The target was a DUF3572 family protein from Alphaproteobacteria.

Target sequence: MVSSFCAYSLIFFQGLISRMTQGSIKNSDEAETLALEVLQFVLADEVLQGRFMSITGITPIDFRQAVHEKEFLGGVLDFLLGNETDLLKFCEEYQIDPEQPSIARRLLPGYTNSD

Starting nanobody, numbered sequentially along the chain: QVQLQESGGGLVAAGGSLRLSCAASGNTFIIGSYGWYRQAPGKERELVASISKGGLPEYADSVKGRFTISRDNAKNTVYLAMASLKPEDTAVYYCAASTSVLAFIRSPAPAAADYWGQGTQVTVSS

Modelled complex:
Amino acid sequence: MVSSFCAYSLIFFQGLISRMTQGSIKNSDEAETLALEVLQFVLADEVLQGRFMSITGITPIDFRQAVHEKEFLGGVLDFLLGNETDLLKFCEEYQIDPEQPSIARRLLPGYTNSD
Amino acid sequence: QVQLQESGGGLVAAGGSLRLSCAASGNTFIIGSYGWYRQAPGKERELVASISKGGLPEYADSVKGRFTISRDNAKNTVYLAMASLKPEDTAVYYCAASTSVLAFIRSPAPAAADYWGQGTQVTVSS
Repeated sequence: MVSSFCAYSLIFFQGLISRMTQGSIKNSDEAETLALEVLQFVLADEVLQGRFMSITGITPIDFRQAVHEKEFLGGVLDFLLGNETDLLKFCEEYQIDPEQPSIARRLLPGYTNSD
Repeated sequence: QVQLQESGGGLVAAGGSLRLSCAASGNTFIIGSYGWYRQAPGKERELVASISKGGLPEYADSVKGRFTISRDNAKNTVYLAMASLKPEDTAVYYCAASTSVLAFIRSPAPAAADYWGQGTQVTVSS
């Protein structure tokens, strides 16, 4: 944490300015929208998709129902938040402040503070 | 800007197999997902299978275990392998594509598709 302070501070500062002009994620609907963007990111990449299915245990026959379930979408955010490299890549690609996925996670069911 | 062309339809006996093909041409790198729809006489067009850019397949309950969707990236072609065919599978089969990776996962409705093929007839005899 401290060893990366300058780089983290610059990323945080730019993200804070952008979010202050556009608003942070405030409710479960906005959190679901972000989770769906994460799911698009995952399902566009064969390797990332394979890791997602391996870690979550979800099968292809479950997805059509699952994308409408807030608990599943919370799990999509958990997947992203569980790997810092994936998190930073998503946030860079989608131009999102790195703190926003964790904020979104807290607005969806199944969140635990043990991680 | 994207064209889809189906082939492989025809007449087959119940219990038989067919493989449909859908060749995509034009601006194909914008495609995020493909779907196979079918429309039986007197019925609405229904999604039977879809596949995302990453290769994730989805199936309607009525075809699970019997149909397999796949894609060949080198040929820009999507396939629907149909096995254990039943008379109820008789329909015109349409290839569809969307620029959205999630289109066919989020909704089975025909409005999810951005591009359509002309359709190919599959007839399963008793």

All structures and effects described here came from a structure prediction model and its scoring of the interface, and none was confirmed by experiment.

The first variant made the change L102K in the binder's CDR3 loop. The starting design had no reliable placement on the target, so Leu102 had no contacts to assign. The variant ranked worse and was dropped. Its placement was also uncertain, leaving no structural explanation for why a charged lysine fared worse than a hydrophobic leucine.

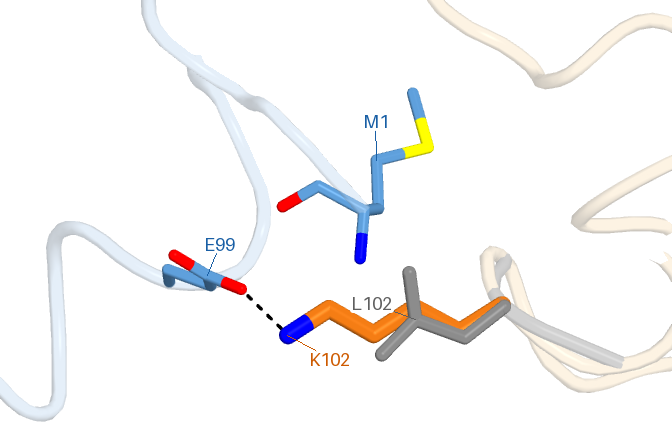
L102K is shown with target Met1 and Glu99, the old binder overlaid on the new pose, with the old side chain gray, the new one orange and target residues blue. Here and below, any dashes link polar atoms that lie close in one sampled model; a bond that most other predictions lack is treated as absent in the text.

L56P altered CDR2, where the partners of Leu56 were likewise unknown. This change was predicted to be harmful, and the leucine stayed. Proline restricts the backbone and lacks an amide hydrogen to donate, either of which might have mattered, but there was no trustworthy pose in which to check.

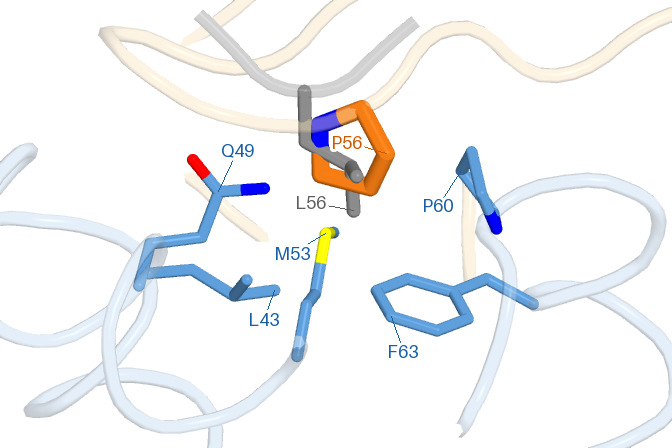
L56P is shown with target Leu43, Gln49, Met53, Pro60 and Phe63.

In CDR3, P108N exchanged a proline with no established contacts for a small polar amide. The result was inferior by the score and was set aside. The binder still had no definite position on the target, so contacts could not account for the decline.

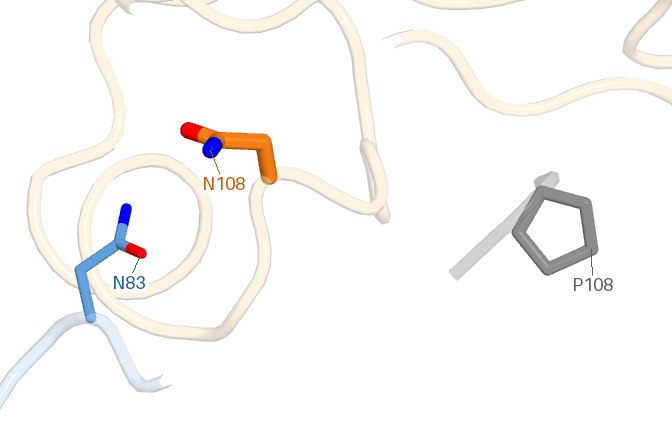
P108N appears with target Asn83, with the old binder overlaid on the new pose.

P57R put a long, positively charged arginine in place of CDR2's Pro57, whose surroundings were also undefined. The change was predicted to be harmless but brought no gain. The pose remained unresolved, and the starting design continued as the current lead.

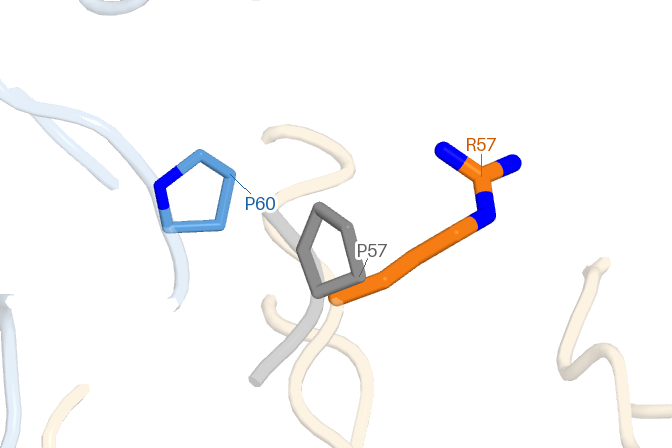
P57R is shown with target Pro60.

P108Y tried an aromatic tyrosine at the binder's Pro108, which still had no known partner. This variant ranked worse and was discarded. It produced no dependable pose, so the reason was unclear.

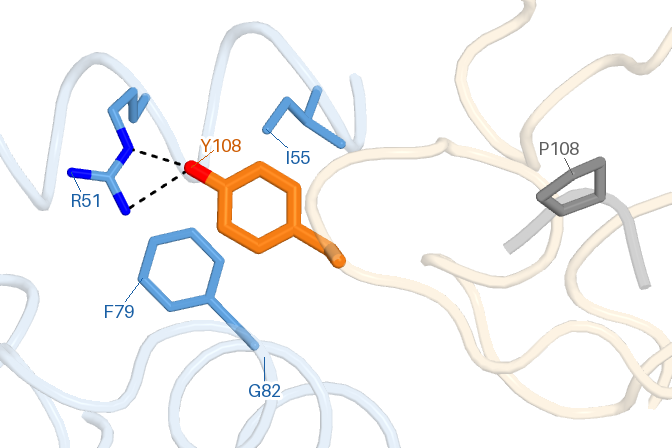
P108Y appears with target Arg51, Ile55, Phe79 and Gly82, with the old binder overlaid on the new pose.

R106F replaced Arg106, another CDR3 residue without assignable contacts, with phenylalanine. The modelled interaction got stronger, and the variant became the current lead. The binder now had a credible pose, with Phe106 resting against target Leu36, Val67 and His68. An aromatic ring probably suited this largely nonpolar helical surface better than arginine, whose charge is costly to remove from water.

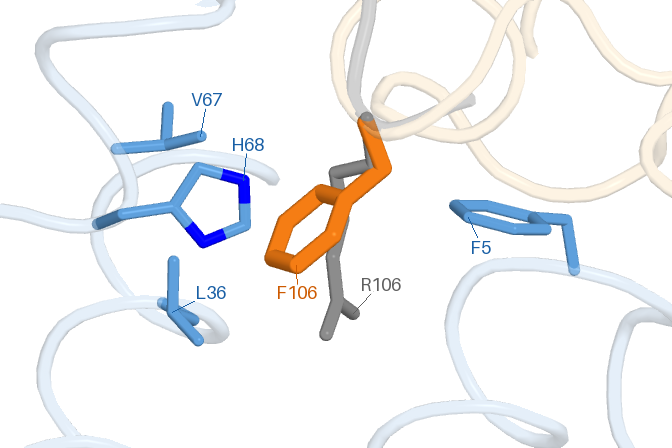
R106F appears with target Phe5, Leu36, Val67 and His68, with the old binder overlaid on the new pose.

With Phe106 carried forward, P108Q changed the binder's Pro108, which now lay against target Arg64. The ranking stayed about the same, so the change was not kept. Gln108 also leaned on Arg64. Elsewhere, binder Glu58 gained contact with target Pro60, while binder Asp114 lost its hydrogen bond to target Ser4, and these shifts may have roughly cancelled.

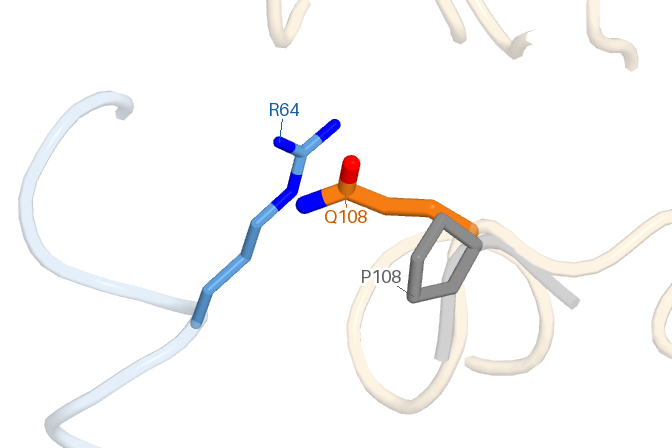
P108Q is shown with target Arg64.

S52V changed a CDR2 serine that was hydrogen bonded to the backbone of target Leu43. It was predicted to be helpful and joined the current lead. Val52 made nonpolar contact with Leu43 in place of that hydrogen bond, and the bond between binder Asp114 and target Ser4 also disappeared. Hydrophobic packing seems to have been worth more here, perhaps because a hydroxyl gains little by trading water for a protein partner.

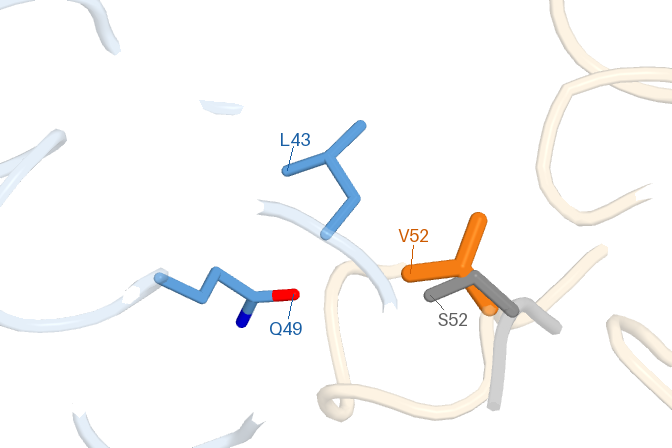
S52V is shown with target Leu43 and Gln49.

P57S and E58I came together in CDR2. Binder Pro57 had only grazed target Pro60, and Glu58 had made marginal contact with target Pro60, Ile61, Phe63 and Arg64. The pair was superior by the score, and both changes were carried forward. Contacts did little to explain this, since Ser57 just brushed Pro60 and Ile58 stayed at the fringe of Pro60, Phe63 and Arg64. Isoleucine may have suited the mostly nonpolar patch, or serine may have relaxed the backbone, but neither could be credited alone.

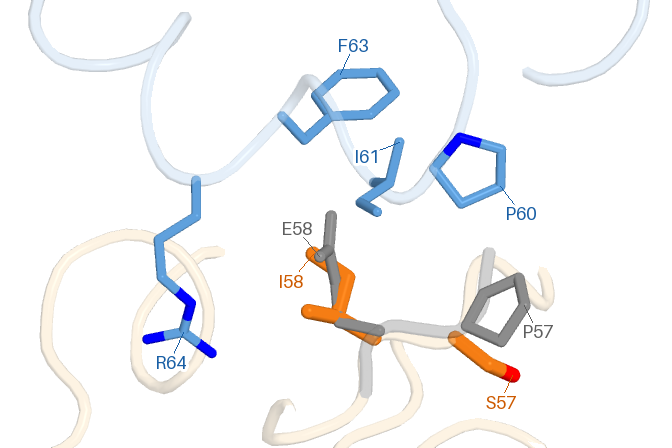
P57S and E58I are shown with target Pro60, Ile61, Phe63 and Arg64.

I105F enlarged a CDR3 isoleucine that nestled against target Phe63 and Val67. The modelled interaction got weaker, and Ile105 was retained. Phe105 kept contact with Phe63 but touched Leu43 instead of Val67, while the backbone of binder Phe106 lost a hydrogen bond to target His68. The larger ring probably nudged the loop out of a favorable fit, even though it was still hydrophobic.

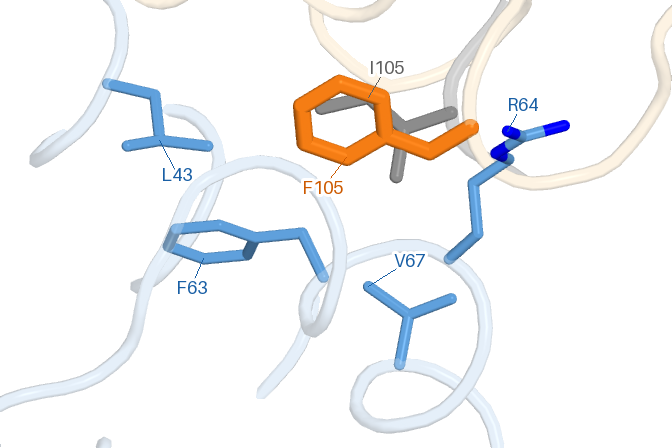
I105F is shown with target Leu43, Phe63, Arg64 and Val67.

L102Y introduced tyrosine where the binder's Leu102 sat against target Leu36, Leu39 and Gln40. The variant ranked far worse and was rejected. The binder could no longer be placed reliably, so no new contacts could be trusted. Together with the earlier lysine result, this suggested that the position favored a compact aliphatic side chain over a longer one with a polar or charged tip.

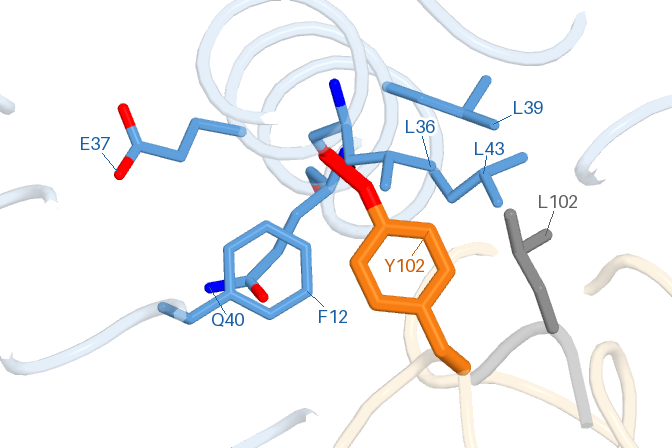
L102Y is shown with target Phe12, Leu36, Glu37, Leu39, Gln40 and Leu43.

P108Q was then applied to the current lead, in which Pro108 made only glancing contact with target Arg64. The variant ranked better and took over as the current lead. Gln108 settled against Arg64, and binder Ile58 gained packing with target Ile61 and Arg64. The same change had been neutral before Val52, Ser57 and Ile58 arrived, so its value apparently depended on CDR2. One reading is that glutamine let Ile58 sit closer to the target. Asparagine and tyrosine had been tried only in the starting design, so they offered no direct comparison.

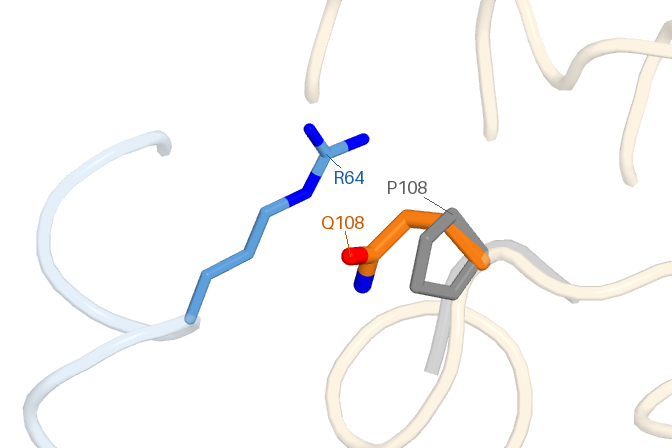
P108Q appears with target Arg64, with the old binder overlaid on the new pose.

S100H and F104W enlarged two CDR3 residues at once. Ser100 had lightly touched target Gln40, and Phe104 had skimmed target Arg64. The combination was predicted to be harmful, and neither change was kept. His100 reached target Phe5 and Tyr8, and the backbone of Trp104 formed a hydrogen bond to Arg64, but binder Ile58 lost its packing with target Ile61. The added bulk may have bought new contacts at the expense of the existing fit, although the effects of the two changes could not be separated.

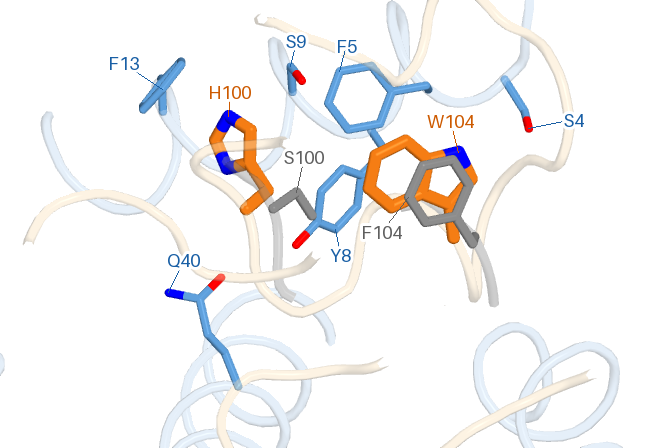
S100H and F104W are shown with target Ser4, Phe5, Tyr8, Ser9, Phe13 and Gln40.

Another variant combined V52T with Q108P. In the current lead, Val52 rested on target Leu43 and Gln108 on target Arg64. The modelled interaction got much weaker, so valine and glutamine stayed. Thr52 formed a hydrogen bond to the Leu43 backbone, as serine had, and Pro108 still contacted Arg64. The backbone of binder Phe104 gained a hydrogen bond to Arg64, but Ile58 lost its packing against target Ile61 and Arg64. Restoring proline plausibly undid the earlier gain, and a hydroxyl at position 52 may have added to the cost, though V52T was not tested alone.

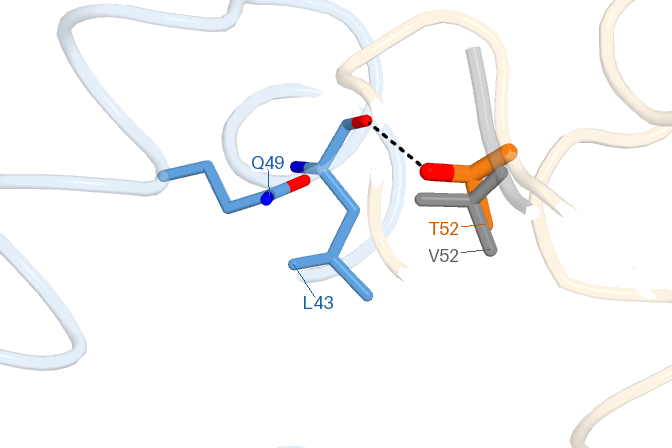
V52T is shown with target Leu43 and Gln49.

S107T added a methyl group to CDR3's Ser107, which had no consistent contact with the target. The variant was about level by the score and was not adopted. Thr107 touched target Phe5, but that contact, outside the main site, apparently added little.

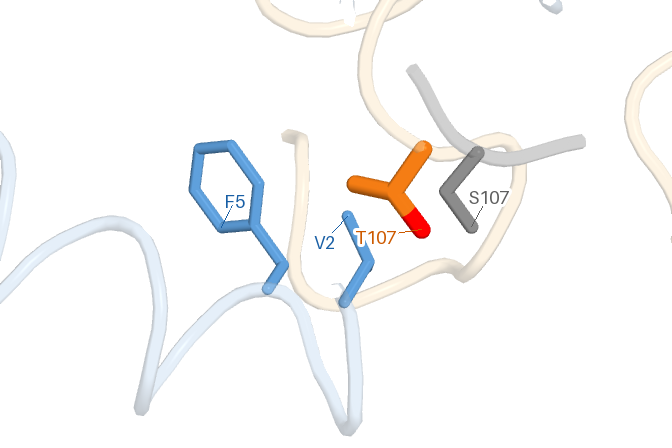
S107T is shown with target Val2 and Phe5.

The best design overall carried S52V, P57S, E58I, R106F and P108Q. It ranked far better than the starting nanobody, and its interface was predicted with confidence.

Final sequence: QVQLQESGGGLVAAGGSLRLSCAASGNTFIIGSYGWYRQAPGKERELVASIVKGGLSIYADSVKGRFTISRDNAKNTVYLAMASLKPEDTAVYYCAASTSVLAFIFSQAPAAADYWGQGTQVTVSS

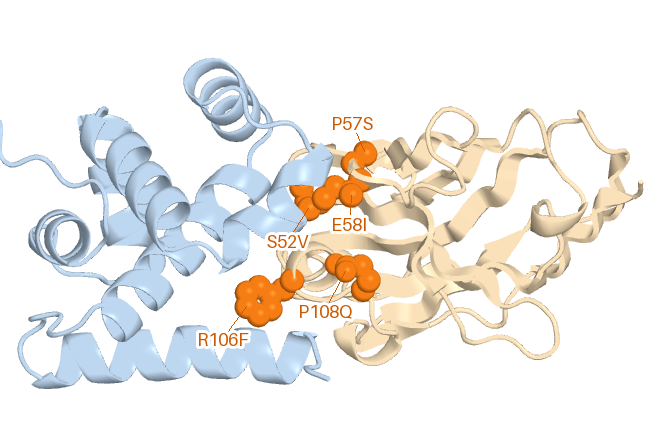
The whole final complex is shown with the target pale blue, the binder pale orange and the side chains that differ from the start as orange spheres.

Against this target, the predictions favored a largely hydrophobic binder surface fitted to a helical patch. In CDR3, that meant an aromatic ring at position 106 against target Val67 and His68, isoleucine at 105 against Phe63 and Val67, and leucine at 102 against Leu36, Leu39 and Gln40. Binder Val101 added contact with target Gln40 and Leu43. Glutamine at 108, lying against target Arg64, was favored once the CDR2 changes were present.

In CDR2, the predictions favored valine at 52 against target Leu43 and the pairing of Ser57 with Ile58, whose side chain met target Pro60, Ile61 and Arg64. Binder Leu56 covered target Gln49, Met53, Pro60 and Phe63, and binder Lys53 touched target Ala44. Backbone hydrogen bonds linked binder Gly54 to target Leu43 and Gln49, and binder Leu56 to Gln49. Binder positions 53, 54 and 101 were never varied, so their preferences remained unknown.

The predictions disfavored lysine or tyrosine at 102, phenylalanine at 105, added bulk at 100 and 104 together, and threonine at 52 combined with proline at 108. In the starting design they also disfavored proline at 56 and asparagine or tyrosine at 108. Overall, they favored nonpolar side chains of the right size and shape, while an extra hydrogen bond or peripheral contact did not reliably help.